Scientist: What surface does this nanobody cover on its target, a DUF2786 domain-containing protein from Rhodobacterales?

The target sequence is: MPDEAKIAELSQAIATLGPKVDPSEARRAARIAVEYPRRLAMEYGVTDPPIIHNMKVNSGLRPRGLCWHWARDMAARLNQEDFQTLELHHSIANADTTFRIEHSSIVISAQGNNMYDGLILDPWRYGGALYWGAPLQDTSYKWRPRQEVWDYKRELRAGLNPAPL

The starting binder is: EVQLVESGGGLVQPGGSLRLSCAASGRTDSILILGWFRQAPGKGRELVASIIVIDDSLYYPDSVEGRFTISRDNAKRMVYLQMNSLRAEDTAVYYCAADALTRGGGQKIYWGQGTQVTVSS

Predicted complex (target, then binder):
């Protein structure tokens, strides 16, 4: 699917996140979310599957490209737009799963809504080709708000036995 | 902690073959990705083979595709690199590496000491 078609589809999905979402903000967010990851992939030097690129980052062969790098850079770029009708959330999957890496991404929602009513914007999964969709419909990752994951980890460090995520 | 010890390096003629071995010990159940890197004199380090532990997916760069094969034996905690059709440009120190989960939820890469492979007439 050409990027302009992806931008149009995502723009419509973002615009329908709530009745007060400004369509011009939805269009700007969609364009950034589709186009900026492609620029990041070039800057990070992504030429491999994402997991292999992670090994290159961890070995010093590449400067950035772990999933949390993507999430941080995406959030920073989208926050520059100073959206009034949209809101960003940070989300984490696999924080309590053995044998899988922890995965970070951002969610965009209507202003005031929780992340479960928003859309995941995951640039890492396909190496700069954006994945987006409803968080609860993602069959690859069980997304949780980052604050819930951080609270869970804090309780573990304190020797508590928190409920699983 | 993961410890890695390579063996099998040496001198070989162009067109020849060599098999490198890597013995892994310590917290080996924390390993996510096993790999072989190499570093030629005056050059940067290069990833030449890797295997993703959860599903045994393999990765090779174009420079070695079809000539090098990574494999592992979980029972023996061994990783292997079979190198065929060797060329002078394959001359390098080869390192076994493991990218592993830490107890704090992060990741850390562990390295072996390296084994020299020299391809020369």
């Amino acid at each position: 699917m050409p990027d302009e078609a992806k931008i149009a589809e995502l723009s419509q999905a973002i615009a329908t996140l709530g009745p007060k979402v400004d369509p011009s903000e939805a269009r700007r967010a969609a364009r950034i979310a589709v186009e900026y990851p492609r620029r990041l992939a070039m800057e990070y030097g992504v030429t491999d599957p994402p997991i292999i690129h992670n090994m290159k980052v961890n070995s010093g062969l590449r400067p950035r490209g772990l999933c949390w790098h993507w999430a941080r850079d995406m959030a920073a770029r989208l926050n520059q737009e100073d959206f009034q009708t949209l809101e960003l959330h940070h989300s984490i999957a696999n924080a309590d799963t053995t044998f899988r890496i922890e995965h970070s991404s951002i969610v965009i929602s209507a202003q005031g809504n929780n992340m479960y009513d928003g859309l995941i914007l995951d640039p890492w999964r396909y190496g700069g080709a954006l994945y987006w969709g409803a968080p609860l419909q993602d069959t690859s990752y069980k997304w949780r708000p980052r604050q819930e994951v951080w609270d869970y980890k804090r309780e573990l460090r304190a020797g508590l036995n928190p409920a699983p995520l | 902690e993961v410890q890695l010890v390579e063996s099998g390096g040496g001198l070989v003629q162009p067109g020849g073959s060599l098999r490198l071995s890597c013995a892994a010990s310590g917290r080996t159940d924390s390993i996510l990705i096993l790999g072989w890197f190499r570093q030629a004199p005056g050059k940067g380090r290069e990833l030449v083979a890797s295997i993703i532990v959860i599903d045994d997916s393999l990765y090779y760069p174009d420079s070695v595709e079809g000539r090098f094969t990574i494999s592992r034996d979980n029972a023996k905690r061994m990783v292997y690199l079979q190198m065929n059709s060797l060329r002078a440009e394959d001359t390098a120190v080869y390192y076994c590496a493991a990218d592993a989960l830490t107890r704090g939820g992060g990741q850390k890469i562990y390295w072996g000491q390296g084994t020299q492979v020299t391809v020369s007439s």

Colleague: It covers a helical patch, including target I51, I52, M55, N58 and S59, and a neighbouring loop bearing target F99 and I101. All structures and binding effects here are computed, not measured. Numbering runs sequentially along each chain, without an antibody scheme. Each round mutates the best design so far, called the template, and is compared with it.

Scientist: What does Y59->E + Q107->E do?

Colleague: Predicted affinity falls. In CDR2, binder Y59 hydrogen-bonds to target D48 and rests against target I52, while Q107 in CDR3 only grazes the target. The variant cannot be placed reliably. Replacing a ring with a negative charge beside target D48 may hurt, though neither mutation is isolated.

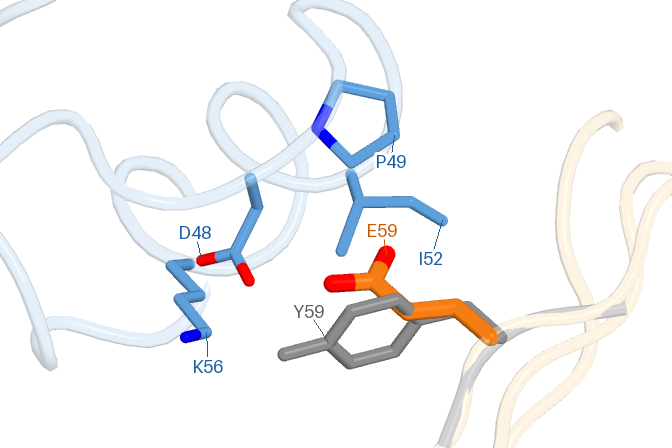
Y59->E overlaid on the template's pose, with the old side chain gray, the new one orange, and target D48, P49, I52 and K56 blue. These views use one predicted model apiece and draw its polar contacts as dashes; the text counts only contacts that most of the models share.

Scientist: And D29->S + Y59->R?

Colleague: That ranks lower too, with an uncertain binding mode. Binder D29, in CDR1, only brushes target F99. Since both charges at binder position 59 accompany losses, the missing tyrosine may matter more than the charge replacing it.

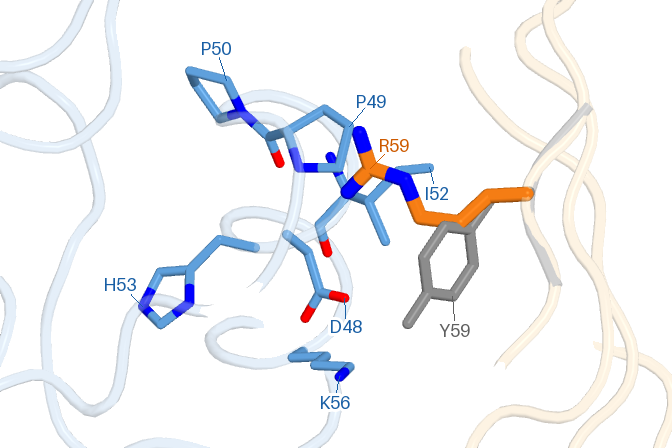
Y59->R overlaid on the template's pose, near target D48, I52, H53 and K56.

Scientist: How does D29->F + T102->L + Q107->S fare?

Colleague: It gives a large predicted gain and becomes the template. Binder S107 hydrogen-bonds to target N58, which the longer glutamine only skims. Binder F29 remains marginal against target F99, and CDR3 position 102 has no lasting contact before or after. The new bond is the visible difference, but the credit cannot be divided.

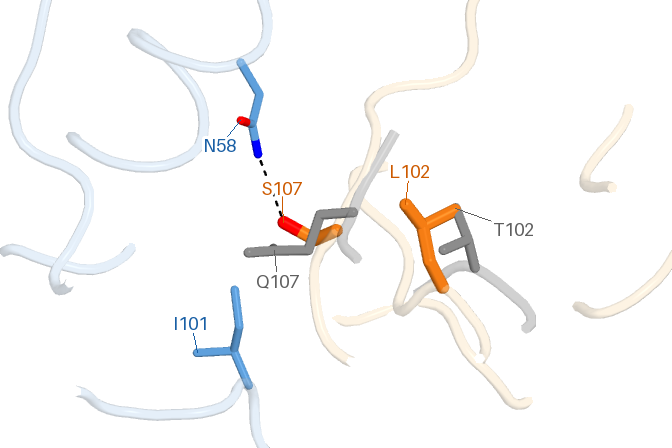
Q107->S + T102->L, with target N58 and I101.

Scientist: What about A97->I, at the base of CDR3?

Colleague: Predicted affinity is lower. Either side chain hardly reaches target M55, but the surroundings shift. Binder R45 gains a hydrogen bond to the backbone of target S59, and binder L47 meets target M55. Meanwhile binder F37, D99 and W111 lose their packing against target M55, N58 and S59, respectively. The extra bulk may unsettle its neighbours.

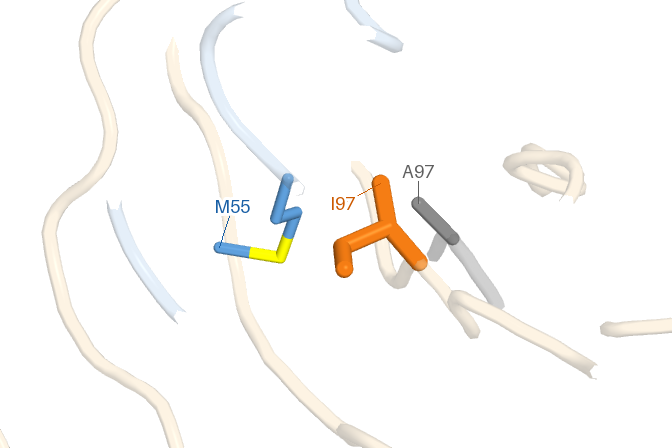
A97->I beside target M55.

Scientist: What comes of L32->F + S50->R?

Colleague: A large predicted loss, with the binder sitting differently. In CDR1, F32 keeps leucine's contact with target I101 and adds target I51. In CDR2, S50 lightly touches target I52, whereas R50 lies against target F99 and hydrogen-bonds to the backbone of target T98. The larger side chains may not fit the original arrangement.

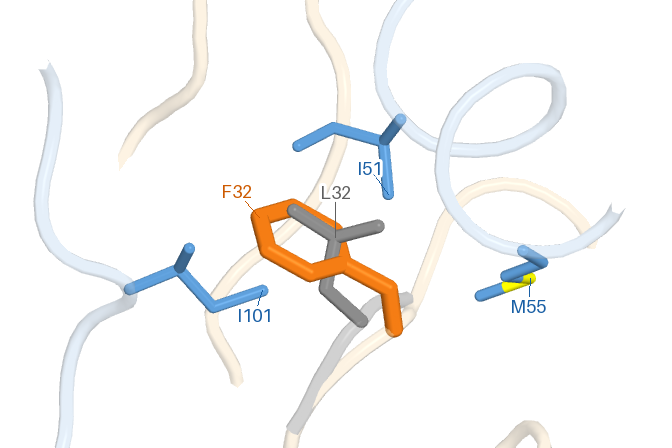
L32->F with target I51, M55 and I101, the old binder overlaid on the new pose.

Scientist: And I33->Y + L101->F + G105->H?

Colleague: The variant ranks lower. Binder Y33 retains target I51 and M55 and adds I101, and binder H105 reaches target R157. However, binder F101 gives up leucine's hold on target F99 and I101, merely brushing A95. Packing elsewhere is traded too, with gains at target M55 and F99 and losses at P49, K56 and N58. The new contacts apparently fail to compensate.

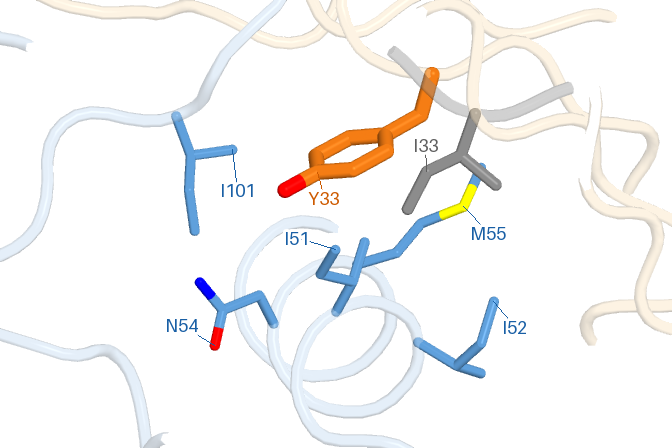
I33->Y among target I51, I52, N54, M55 and I101.

Scientist: What happens with L32->W + Y59->K + D99->S?

Colleague: Predicted affinity falls sharply, and no dependable pose emerges. In the template, binder L32 touches target I101, binder Y59 covers target D48, P49 and I52, and D99 in CDR3 rests on target M55 while hydrogen-bonding to N58. With all these sites altered, no single mutation can be blamed.

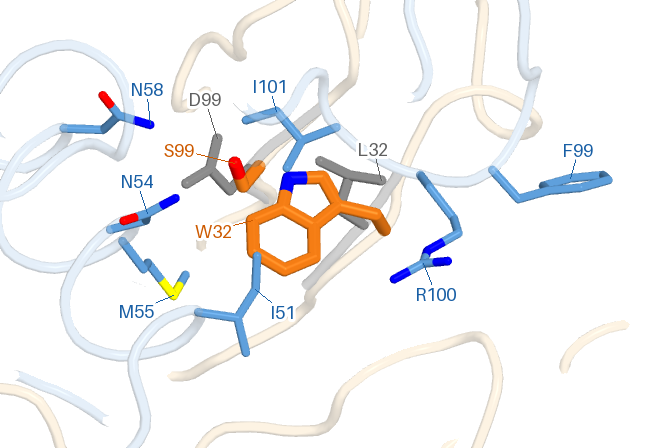
L32->W + D99->S overlaid on the template's pose, near target M55, N58, F99 and I101.

Scientist: What about I52->F in the binder's CDR2?

Colleague: It ranks far lower. The binder's isoleucine nestles against target I51 and I52, while the variant has no convincing placement. Phenylalanine is also hydrophobic, so the likely problem is fitting a broad, rigid ring against this helix.

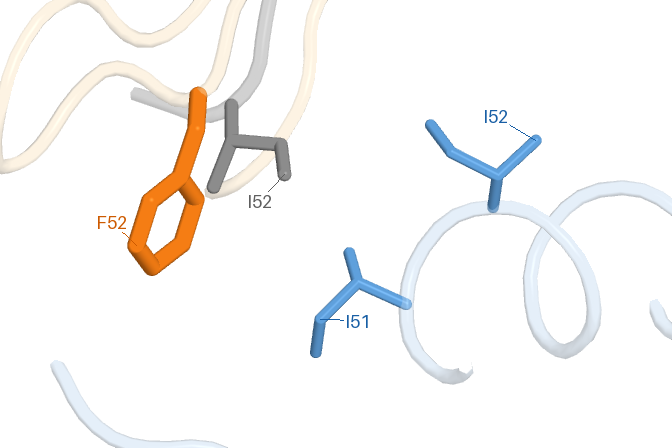
Binder I52->F facing target I51 and I52.

Scientist: And I109->A in CDR3?

Colleague: That brings a large predicted loss. Binder I109 lies across target M55, N58 and S59, and with alanine the pose becomes uncertain. A lone methyl group probably cannot cover that stretch of helix.

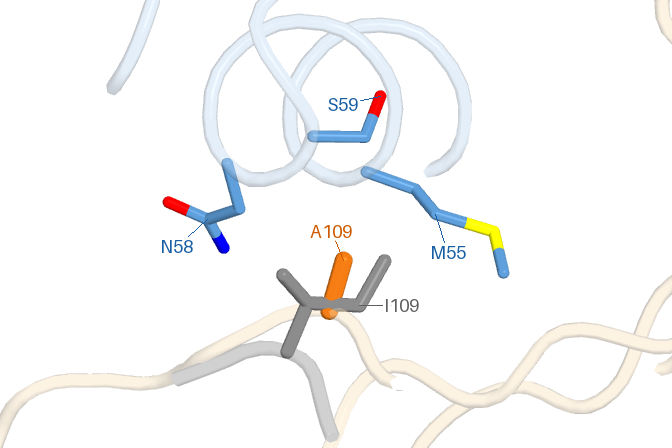
I109->A with target M55, N58 and S59.

Scientist: How does L32->I + L101->Y + K108->V compare?

Colleague: Predicted affinity is essentially unchanged, so the template stays. Binder I32 still meets target I101, and binder position 108 has no steady partner either way. Binder Y101 lets go of target F99 and I101, and binder I52 loses target I52, but binder V53 and I54 settle against target F99. These changes may cancel out.

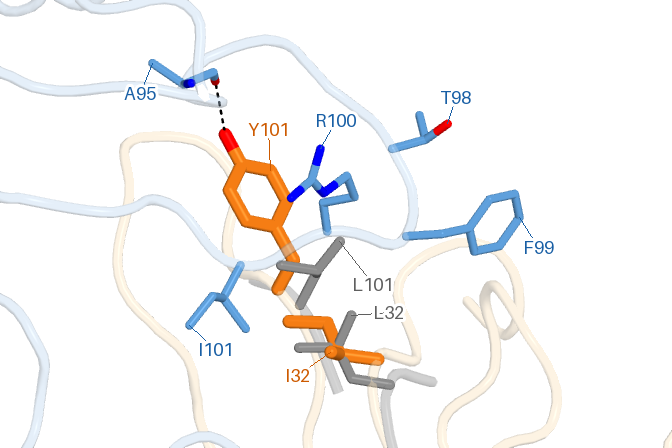
L101->Y + L32->I by target A95, T98, F99, R100 and I101.

Scientist: What does I109->Q do?

Colleague: Predicted affinity is much lower, again without a trustworthy pose. Glutamine has the length alanine lacks, but brings a polar amide. Together, these rounds suggest that the surface around target M55, N58 and S59 needs nonpolar bulk from this position.

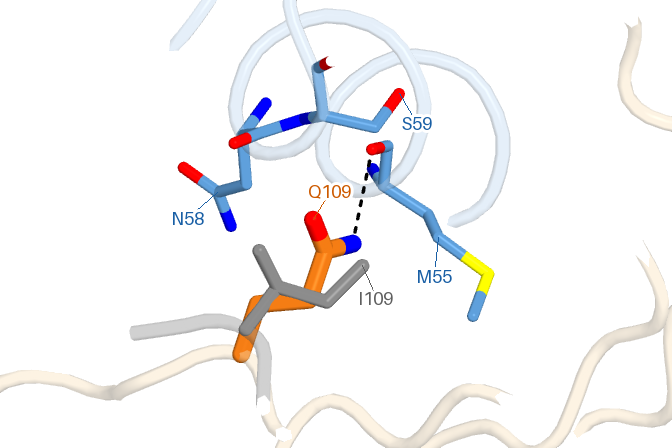
I109->Q with target M55, N58 and S59.

Scientist: And I54->Q in CDR2?

Colleague: Predicted affinity rises, and this becomes the template. Binder I54 only grazes target R100, and Q54 has no persistent contact in this model, so contacts don't explain the gain. A side chain with a polar group may suit this edge of the interface.

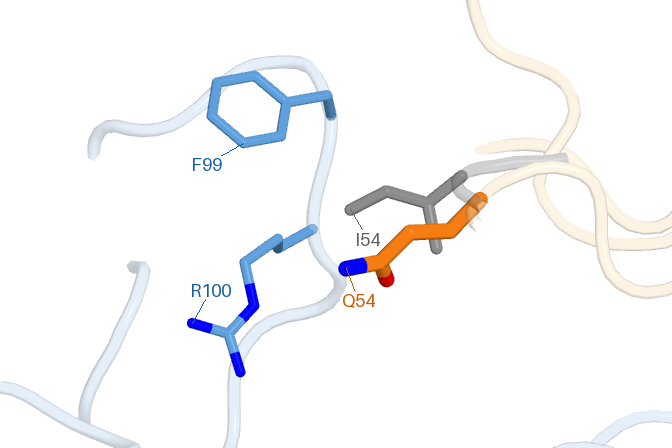
I54->Q near target F99 and R100.

Scientist: What follows from D99->Q + G105->R + S107->V, all in CDR3?

Colleague: A large predicted loss. Binder Q99 keeps target M55 and the hydrogen bond to N58, but no longer packs against that asparagine. Binder V107 trades serine's bond with target N58 for contact with target I101. Binder R105 puts positive charge near target K153, which loses its bond to the backbone of binder G104. Repulsion may contribute, and a new contact between binder I33 and target I52 doesn't rescue the variant.

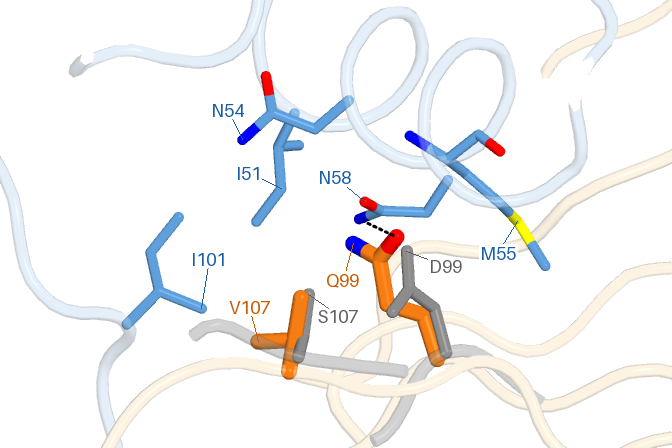
D99->Q + S107->V with target I51, N54, M55, N58 and I101.

Scientist: How about L32->M?

Colleague: It ranks lower. Methionine touches target I101 as leucine does, but binder D99 loses its packing against target M55. A branched, less flexible side chain may support this region better.

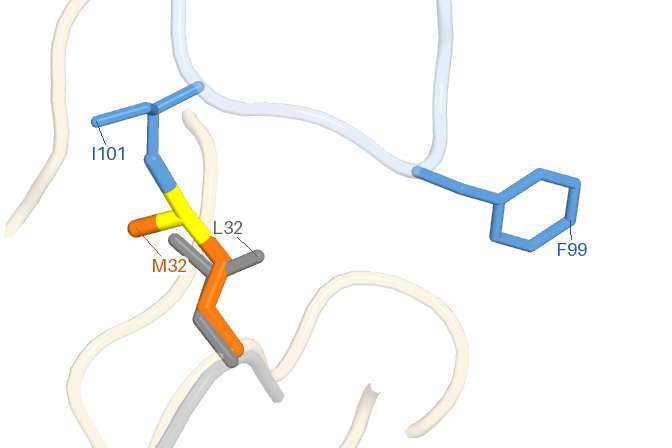
L32->M beside target F99 and I101.

Scientist: And L101->K + S107->Q?

Colleague: Predicted affinity is much higher, making this the template. Where binder L101 leans on target F99, R100 and I101, lysine hydrogen-bonds to the backbone of target N94, T97 and R100. In CDR1, F29 and S30 now meet target T98, and S30 bonds to the backbone of target F99. The restored binder Q107 gives up serine's bond to target N58, binder I109 also loses that asparagine, and binder G104 loses its bond to target K153. Lysine's ammonium group suits a loop's carbonyl oxygens, a plausible explanation, though the mutations aren't tested separately.

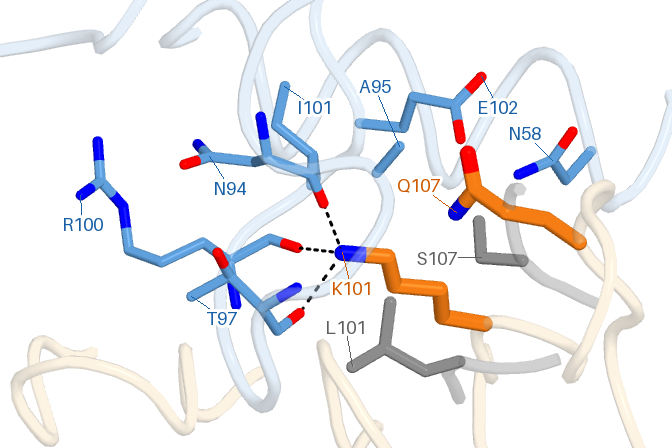
L101->K + S107->Q with target N58, N94, T97, R100 and I101.

Scientist: What does L32->D + I52->F + D99->E give?

Colleague: Predicted affinity falls steeply, and the binding mode is unresolved. Aspartate puts charge where binder L32 now lies against target F99, R100 and I101, and glutamate lengthens a side chain fitted to target M55 and N58. Binder I52->F causes a large predicted loss alone on an earlier template, so it may suffice here.

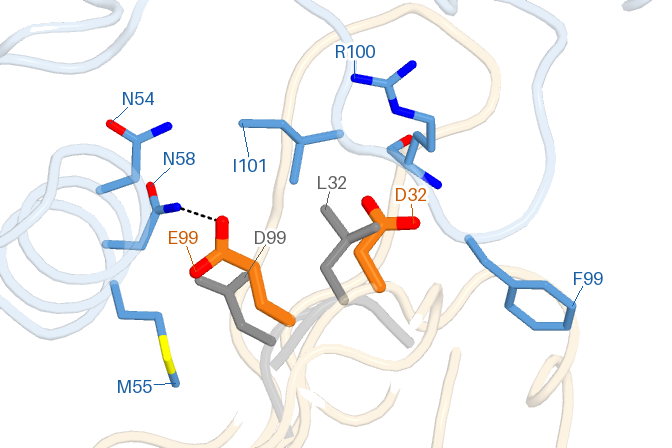
L32->D + D99->E near target M55, N58, F99, R100 and I101.

Scientist: And Q54->Y?

Colleague: It ranks about level, and the template is kept. In this template, binder Q54 touches target R100 and hydrogen-bonds to it. Tyrosine drops the bond but rests against both target F99 and R100, apparently an even exchange.

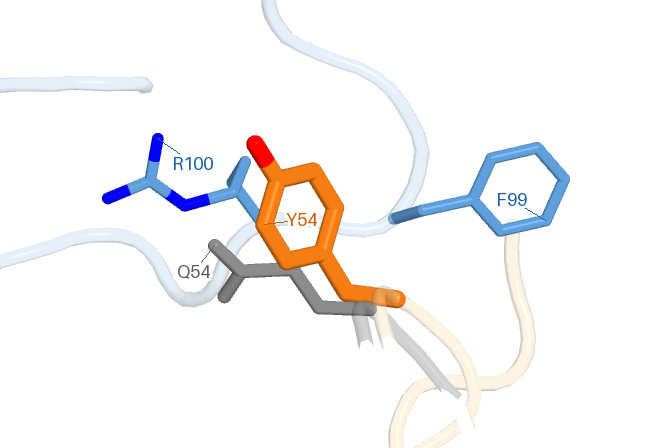
Q54->Y beside target F99 and R100.

Scientist: Which design is best overall?

Colleague: The one carrying D29->F + I54->Q + L101->K + T102->L, with binder position 107 back at glutamine. Its predicted affinity is far higher than the starting binder's, and its interface is modelled with confidence.

Its sequence is: EVQLVESGGGLVQPGGSLRLSCAASGRTFSILILGWFRQAPGKGRELVASIIVQDDSLYYPDSVEGRFTISRDNAKRMVYLQMNSLRAEDTAVYYCAADAKLRGGGQKIYWGQGTQVTVSS

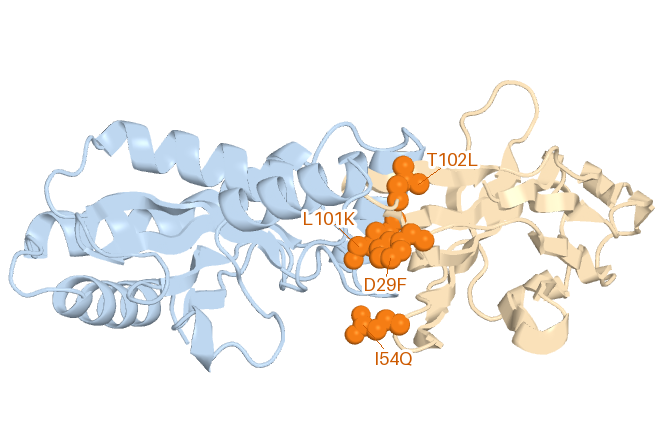
The final complex, with the target pale blue, the binder pale orange, and side chains that differ from the start as orange spheres.

Scientist: So what does this target want from a binder?

Colleague: The predictions favor hydrophobic cover for the target helix from I51 to S59, supplied by binder I33, I52 and I109, with framework F37, L47 and W111. Single mutations argue most clearly for branched aliphatic side chains at binder positions 52 and 109, and at 32 against the target loop. Binder Y59 and D99 add hydrogen bonds to target D48 and N58, respectively, and look worth keeping, though that evidence comes from combined mutations.

At the target loop, they favor hydrogen bonds to the backbone, from lysine at binder position 101 and from binder S30. Glutamine and tyrosine serve about equally at binder position 54, beside target R100. The separate contributions of binder F29 and L102 remain unknown.

On the binder, the predictions argue against phenylalanine at 52, a small or polar residue at 109, added bulk at 97 and methionine at 32. Less directly, they discourage charge at 59 and a positive side chain near target K153.